# Fitting an antibody around a histidine

A histidine at the end of a helix, just ahead of a glutamine and a proline, marks this site on a bacterial winged helix-turn-helix domain-containing protein. The binder is an antibody Fv. All structures and binding outcomes here are computed, not measured.

Target sequence: MMERKPPIVTGQCAEVLSLIRQHQPILSFVLTAEHAIPEAAARVHNLRAKGYNIVTTIHQTVVFRGVERHNVASYSLDTPAWPRPGFFESDREDANG

Starting antibody: VH: QVQLVQSGAEVKKPGASVKVSCKASGYTFTDALINWMRQAPGQGLEWMGWIRPHDGKTTYADKFQGRVTFTLDTSISTAYMELSRLRSDDTAVYYCARLAMSSVAKTYRKWGQGTLVTVSS VL: DVVMTQSPLSLPVTLGQPASISCRSSQSLVDSNGLNNLHWYLQKPGQSPQLLIYLASYLDWGVPDRFSGSGSGTDFTLKISRVEAEDVGVYYCMQHSNGRTTFGQGTKLEIK

Folding the sequences together gives this model.
């Protein structure tokens, strides 16, 4: 039986994954504004498609460098970080494959 | 990768001062607070305060107010902690640690290796 | 000042058995977003502290899942389901609020 293991990621997906590990829960605007990843949400989508257990949390209020910001997303890896629960199971919706 | 590298061990006499350096690499130096902690032999962690590299603002724990000074040299991404009027109970390992402002959780994921300061007569 | 109080301060454990460490804070650690700002660190012998658990219950990257955290408000618990030799060290709970950090006294875990 083959061992399941995380896929190799490259480019901005690898950068996003590394930043989440280092700063989780990392504020979404840090990825877009400070790390120049304007499509950070798409990178997170791609990582989820590869089985990474990334959780998005919406915060009503955060303070960043003395300024209040509202309805801000953060990203974190939940446990297990890979594969996310259900990744190797059938999707609940797609019976026609 | 993020690294914090501290200066080497020091032996001091009571009444002297010590200045410990903490050189940062692998991130934009102005994106995080540099915090200082210490740990006396066999004792727990004690927070001393922080310096904000962006503007040099400092906060000191009450216990150290008036004896500790945090400074920076941003041209070499280095923070300094100077503790004056040393006493024997200042013997401890001194740590710098990074507090990222980019995270919802205010935690210390990156620590320097520690600097032993021994104060003996 | 937020005071963090751990118990026990010394925890001898038989290899393979569970361990539990309590941390209490003098003030609630729940923020306006409902998050519990309580974190756990391990300092292995001769090493700098390392983050294990953040926001009371989330395992940091690379931390084995035999570690877990729970609790809310002022009362928090770290558990190890089966203690291994590499778990030896001193465990600290920690909070950072209003620009100030406080640590618990530490719990020394040893294999007996």
């Amino acid at each position: 039986m083959m061992e399941r293991k995380p896929p190799i990621v490259t480019g901005q997906c690898a950068e996003v994954l590394s930043l989440i590990r280092q700063h989780q829960p990392i504020l979404s605007f840090v990825l877009t504004a400070e790390h120049a990843i304007p499509e950070a949400a798409a990178r997170v989508h791609n990582l989820r498609a590869k089985g990474y257990n990334i959780v998005t949390t919406i915060h009503q209020t955060v303070v960043f460098r003395g300024v209040e910001r509202h309805n801000v997303a953060s990203y974190s890896l939940d446990t297990p970080a890979w594969p996310r629960p259900g990744f190797f199971e059938s999707d609940r919706e797609d019976a026609n494959g | 990768q993020v690294q914090l590298v501290q200066s080497g061990a020091e032996v001091k006499k009571p009444g002297a001062s010590v200045k410990v350096s903490c050189k940062a690499s692998g991130y934009t130096f102005t994106d995080a607070l540099i915090n200082w902690m210490r740990q006396a032999p066999g004792q727990g962690l004690e927070w001393m305060g922080w310096i904000r590299p962006h503007d040099g603002k400092t906060t000191y724990a009450d216990k150290f107010q008036g004896r500790v000074t945090f400074t920076l040299d941003t041209s070499i991404s280095t923070a300094y902690m100077e503790l004056s009027r040393l006493r024997s109970d200042d013997t401890a390992v001194y740590y710098c640690a990074r507090l990222a402002m980019s995270s919802v959780a205010k935690t210390y994921r990156k620590w320097g290796q520690g600097t032993l300061v021994t104060v003996s007569s | 000042d937020v005071v963090m109080t751990q118990s026990p301060l010394s925890l001898p454990v038989t290899l393979g058995q569970p361990a539990s460490i309590s941390c209490r804070s003098s003030q609630s650690l729940v923020d306006s977003n409902g998050l519990n700002n309580l974190h756990w660190y391990l300092q292995k012998p001769g090493q700098s502290p390392q983050l294990l658990i953040y926001l009371a219950s989330y395992l940091d990257w690379g931390v084995p899942d035999r570690f877990s955290g729970s609790g809310s408000g002022t009362d928090f618990t770290l558990k190890i389901s089966r203690v291994e030799a590499e778990d030896v060290g001193v465990y600290y709970c920690m909070q950072h609020s209003n620009g100030r950090t406080t640590f618990g006294q530490g719990t020394k875990l040893e294999i007996k």

Numbering is sequential along each chain, not by an antibody scheme. Antibody residues are marked heavy or light; all others, including that histidine, His23, belong to the target. Each mutant is made from and compared with the incumbent, the best design so far.

## 1. Heavy R109A

Problem: Heavy Arg109, in CDR-H3, lies against Gln24 and hydrogen-bonds to the backbone of Gln22 and Gln24. What happens with alanine?

Solution: The predicted loss is large, and the starting design stays. The antibody cannot be placed reliably, probably because a methyl group cannot replace arginine's reach and hydrogen bonds.

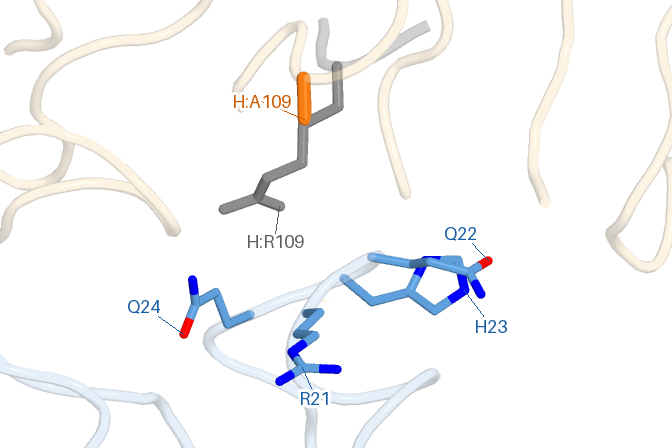
Heavy R109A beside Gln22, His23 and Gln24, with the old side chain gray, the new one orange and target residues blue. Each close-up shows one of several predicted models, with close polar atoms joined by dashes; the description keeps to bonds found in a majority of the models.

## 2. Heavy S102Y

Problem: In CDR-H3, heavy Ser102 hydrogen-bonds to His23, touches Val30 and pairs backbones with Leu27. How does tyrosine fare?

Solution: A predicted gain makes this the incumbent. Tyrosine keeps the backbone pairing and packs against His23, Val30 and Phe64. The ring's broader surface seems to outweigh losing the His23 hydrogen bond and the contact between heavy Val104 and Leu27.

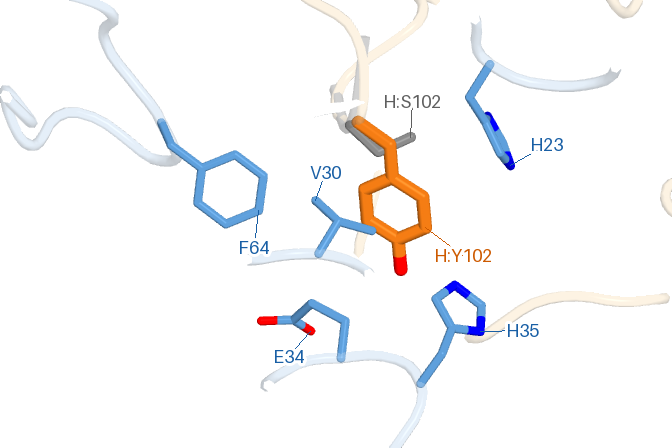
Heavy S102Y among His23, Val30 and Phe64.

## 3. Heavy A100D

Problem: Heavy Ala100, also in CDR-H3, has no steady target contact. What does aspartate do here?

Solution: It brings a predicted gain and is carried forward. Aspartate rests against His23 and hydrogen-bonds to it, while heavy Val104 regains Leu27. A carboxylate is a good acceptor for a histidine NH, which likely explains the benefit.

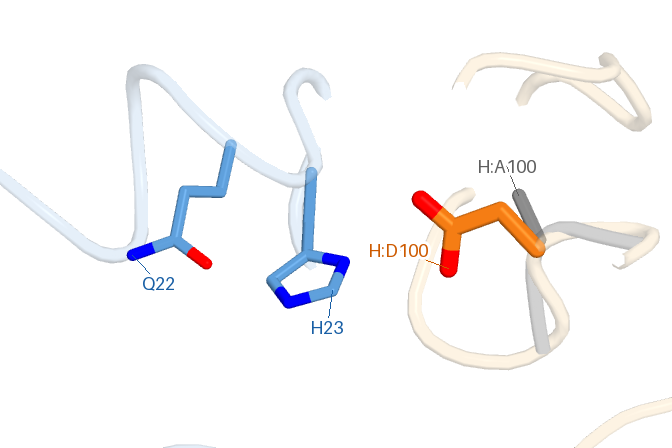
Heavy A100D beside Gln22 and His23.

## 4. Heavy H54E

Problem: Heavy His54, in CDR-H2, makes no lasting contact. Does glutamate change anything?

Solution: Predicted binding is about level, so the incumbent stays. Glutamate forms a salt bridge with Arg65, but the cost of drawing both charges out of water may cancel its value.

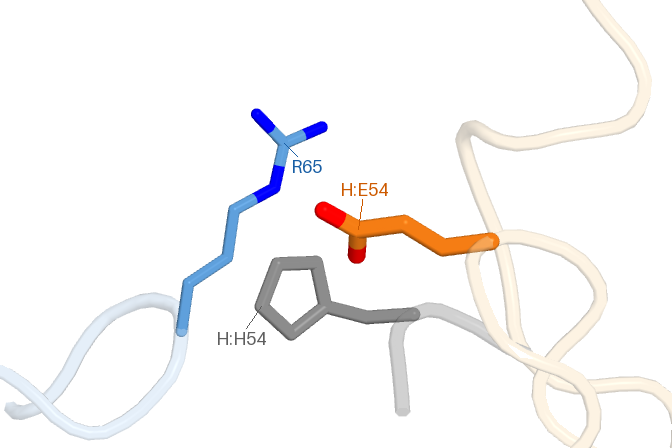
Heavy H54E with Arg65.

## 5. Heavy A105L and light L59S

Problem: Heavy Ala105 in CDR-H3 grazes Pro25, and light Leu59 in CDR-L2 brushes Gln24 and Thr79. What if the first grows and the second shrinks?

Solution: A large predicted loss rules out the pair, and no dependable complex emerges. Leucine may crowd Pro25, or serine may leave CDR-L2 less supported; the effects cannot be separated.

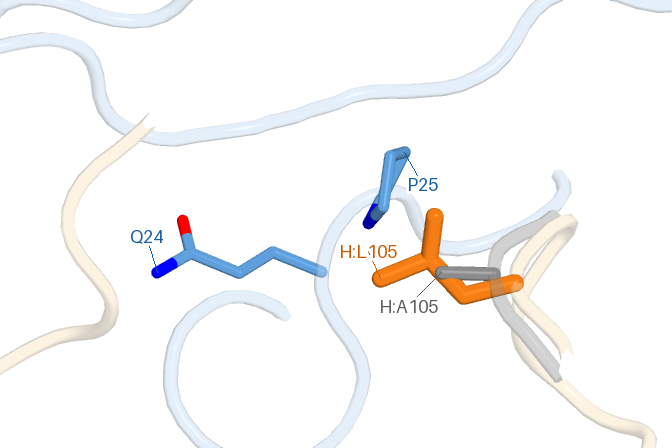
Heavy A105L near Gln24 and Pro25.

## 6. Heavy A32H and R52D

Problem: Neither heavy Ala32 in CDR-H1 nor heavy Arg52 in CDR-H2 consistently touches the target. What follows from histidine and aspartate?

Solution: Together they give a predicted gain, and both join the incumbent. Heavy His32 only skims His23, and heavy Asp52 has no steady partner. Elsewhere, heavy His54 meets Arg65, heavy Arg109 renews an intermittent bond to the Gln22 backbone, and heavy Tyr102 leaves Phe64. Less positive charge near Arg65 may help, but neither mutation can be credited alone.

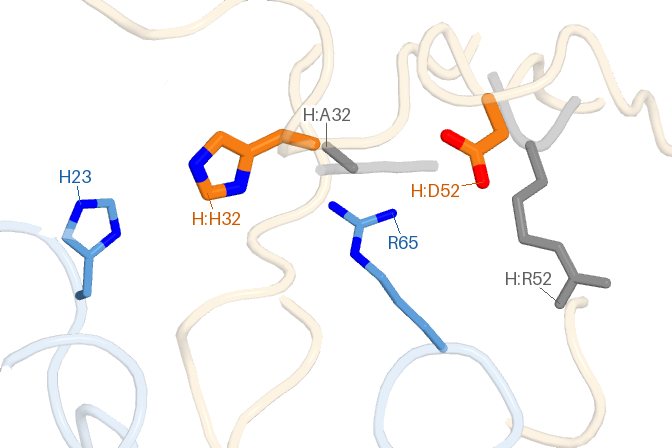
Heavy A32H and R52D with His23 and Arg65.

## 7. Heavy S103H and light Y54W

Problem: Heavy Ser103, in CDR-H3, hydrogen-bonds to the backbone of His23, Gln24 and Pro25. Light Tyr54, in the framework, covers Gln24 and Pro25. How do larger side chains compare?

Solution: The mutant is dropped after a large predicted loss. Its binding arrangement is unresolved. Histidine may not fit where the small hydroxyl does, though tryptophan could also contribute.

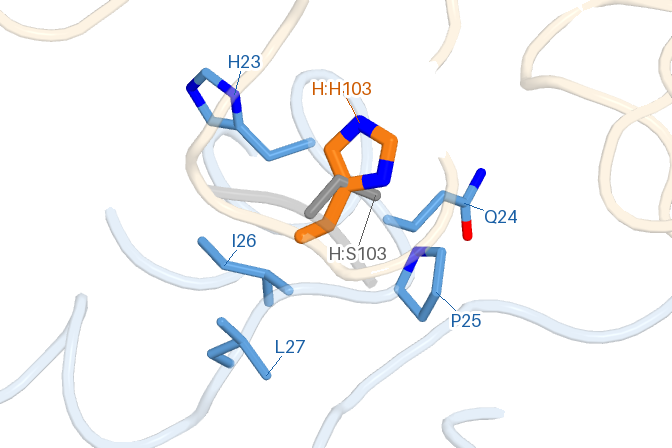
Heavy S103H beside the stretch from His23 to Leu27.

## 8. Heavy H54E

Problem: Heavy His54 now rests on Arg65. What does glutamate do in this setting?

Solution: Again the prediction hardly moves, and histidine stays. Glutamate packs against Arg65 and forms a salt bridge. Arg65 also engages heavy Asp52 and the heavy Thr30 backbone but loses its bridge to heavy Asp31, suggesting an even trade of partners.

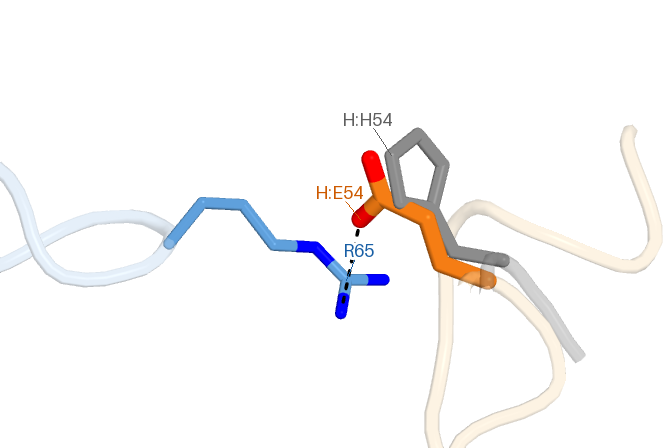
Heavy H54E next to Arg65.

## 9. Heavy D52W and light N33Y

Problem: Heavy Asp52 lacks a steady contact, while light Asn33 in CDR-L1 touches His59 and hydrogen-bonds to the backbone of Gln60 and Thr61. What do two aromatics bring?

Solution: They bring a large predicted loss and are discarded. Tyrosine keeps the Thr61 bond and lies against Thr61 and Val62, giving up His59 and Gln60. Tryptophan finds no partner, and heavy His54 leaves Arg65. Either the lost asparagine contacts or the removed negative charge could be responsible.

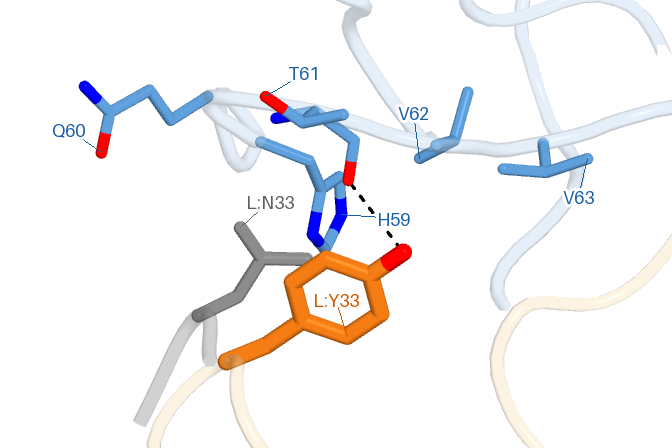
Light N33Y along His59, Gln60, Thr61 and Val62.

## 10. Heavy S103R

Problem: Heavy Ser103 bonds to the backbone from His23 to Pro25. How does arginine, another hydrogen-bond donor, perform?

Solution: This mutation alone causes a large predicted loss, so serine remains. No trustworthy placement is found. As with histidine, the likely difficulty is bulk so close to the target's backbone.

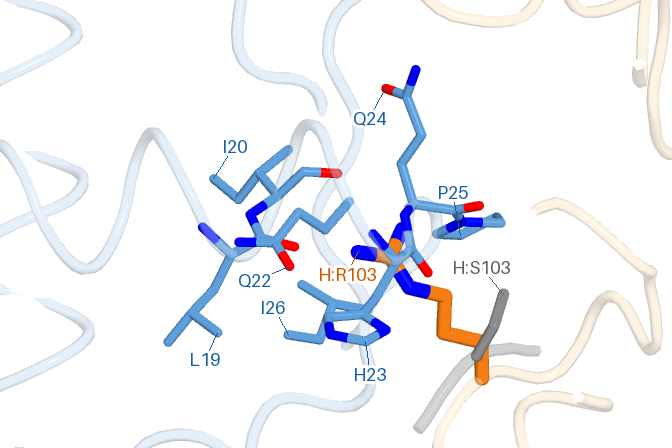
Heavy R103 from the S103R mutant, laid onto the incumbent's pose near His23, Gln24 and Pro25.

## 11. Heavy R98S

Problem: Heavy Arg98, at the base of CDR-H3, just reaches His23. What if it becomes serine?

Solution: Neither gain nor loss is predicted, and the incumbent stands. Serine makes no steady contact, suggesting that arginine's glancing touch contributes little.

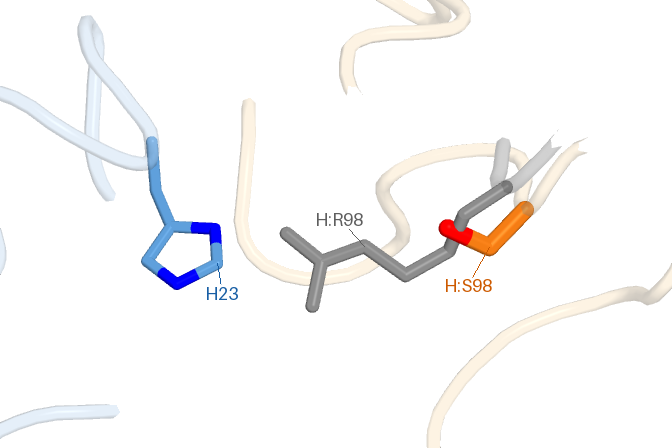
Heavy R98S near His23.

## 12. Heavy D100L and Y102F

Problem: Heavy Asp100 hydrogen-bonds to His23, and heavy Tyr102 now packs against His23, Val30 and His35. How do nonpolar counterparts fare?

Solution: The result is a large predicted loss, and neither is kept. Leucine touches His23 without a hydrogen bond. Phenylalanine retains His23, Val30 and the Leu27 backbone pairing, exchanging His35 for Glu34 and Phe64. The missing carboxylate is a plausible cause, but the missing hydroxyl may matter too.

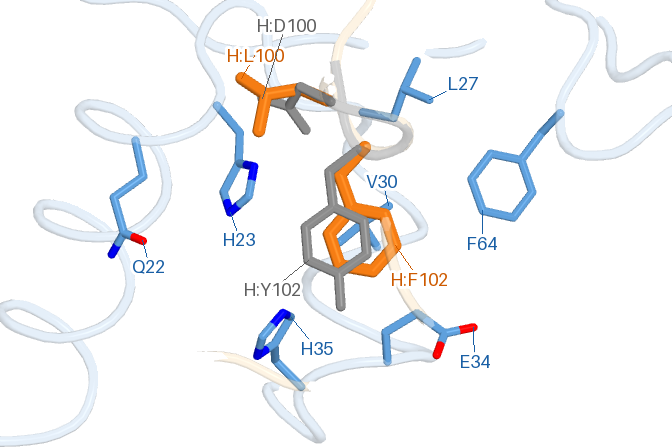
Heavy D100L and Y102F among His23, Val30, His35 and Phe64.

## 13. Heavy D100P

Problem: Heavy Asp100 both touches and bonds to His23. What happens when proline constrains the loop here?

Solution: A predicted loss leaves aspartate in place. Proline scarcely reaches His23, and heavy Arg109 also loses contact with that ring. Like leucine, proline has no side-chain acceptor, which points to the hydrogen bond, although loop shape may also change.

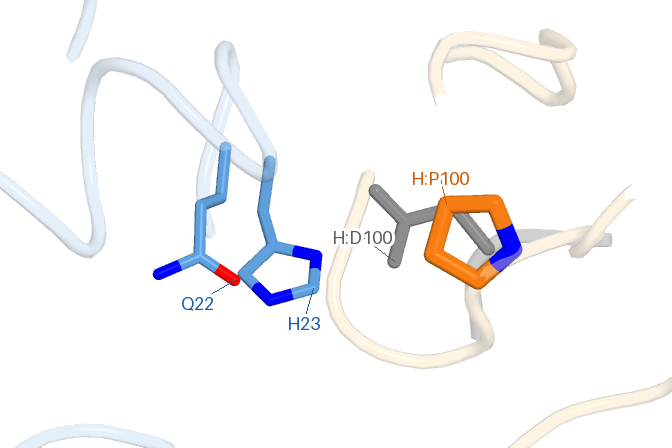
Heavy D100P beside Gln22 and His23.

## 14. Heavy M101E and V104I

Problem: In CDR-H3, heavy Met101 brushes Leu27 and Phe64. Heavy Val104 pairs backbones with Pro25 and nestles against Pro25, Leu27 and His59. What do glutamate and isoleucine change?

Solution: Predicted binding is much the same, and neither is adopted. Both reproduce their predecessors' contacts, suggesting that the first position is peripheral and the second has spare room.

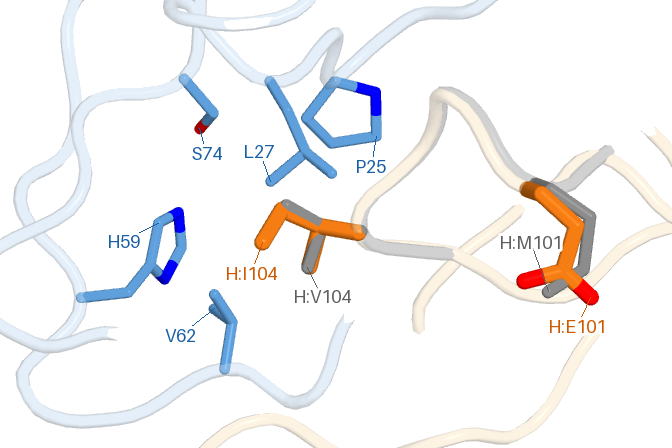
Heavy M101E and V104I with Pro25, Leu27 and His59.

## 15. Light N33Q and D60N

Problem: Light Asn33 touches His59 and bonds to the backbone of Gln60 and Thr61; light Asp60 in CDR-L2 now only grazes Gln24. How do these related side chains compare?

Solution: The prediction is a near tie, so the incumbent holds. Glutamine touches Gln60 and keeps only that backbone bond, while light Asn60 has no steady contact. A longer amide apparently serves well enough.

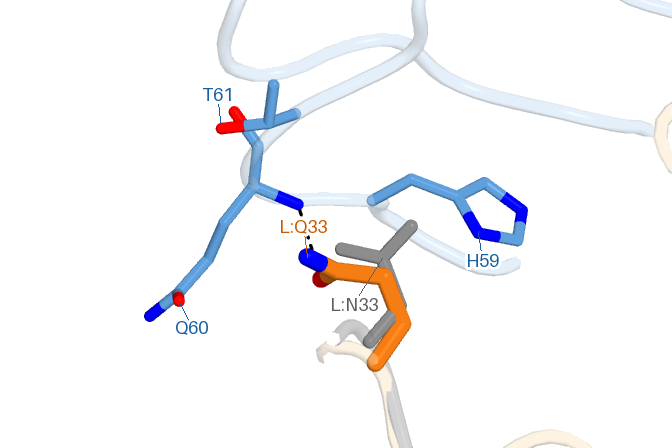
Light N33Q along His59, Gln60 and Thr61.

## 16. Heavy V104M

Problem: Heavy Val104 sits against Pro25, Leu27 and His59. What does a longer, flexible methionine do?

Solution: There is no appreciable predicted change, and valine stays. Methionine preserves those contacts and the backbone bond and adds Val62, while light Asn33 slips off His59, perhaps offsetting the addition.

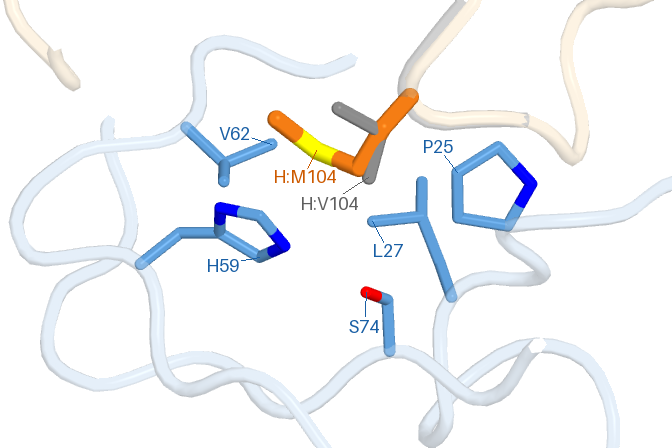
Heavy V104M among Pro25, Leu27, His59 and Val62.

## What this target wants

The best design is mutant 6, carrying heavy A32H, R52D, A100D and S102Y, a large predicted gain over the start with a confidently modelled interface.

Final antibody: VH: QVQLVQSGAEVKKPGASVKVSCKASGYTFTDHLINWMRQAPGQGLEWMGWIDPHDGKTTYADKFQGRVTFTLDTSISTAYMELSRLRSDDTAVYYCARLDMYSVAKTYRKWGQGTLVTVSS VL: DVVMTQSPLSLPVTLGQPASISCRSSQSLVDSNGLNNLHWYLQKPGQSPQLLIYLASYLDWGVPDRFSGSGSGTDFTLKISRVEAEDVGVYYCMQHSNGRTTFGQGTKLEIK

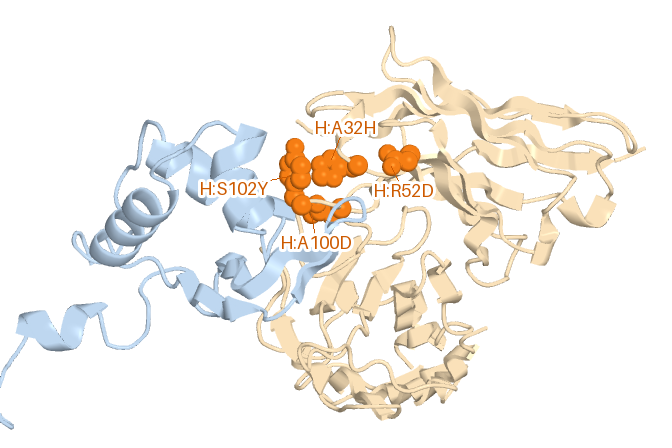
The final complex, with the target pale blue, the antibody pale orange and side chains that differ from the start as orange spheres.

The predictions favor a CDR-H3 that surrounds His23 and grips the neighboring backbone. That means a hydrogen-bond acceptor such as aspartate at heavy 100, tyrosine's ring at heavy 102, a small serine at heavy 103 and a long arginine donor at heavy 109. Heavy 104 accepts valine, isoleucine or methionine.

Around this core, light Tyr54 and light Leu55 cover Pro25, and light Trp61 meets Arg21, Leu77 and Ala81, though none is tested alone. An amide at light 33 suits the backbone at Gln60. Heavy His32 and heavy Asp52 are favored as a pair.

The predictions argue against bulk at heavy 103, trimming heavy Arg109 and nonpolar replacements for heavy Asp100. Larger residues at heavy 105 or light 54, and aromatics at heavy 52 or light 33, are suspect, but only from paired mutations. An added salt bridge from heavy 54 to Arg65 offers no predicted gain.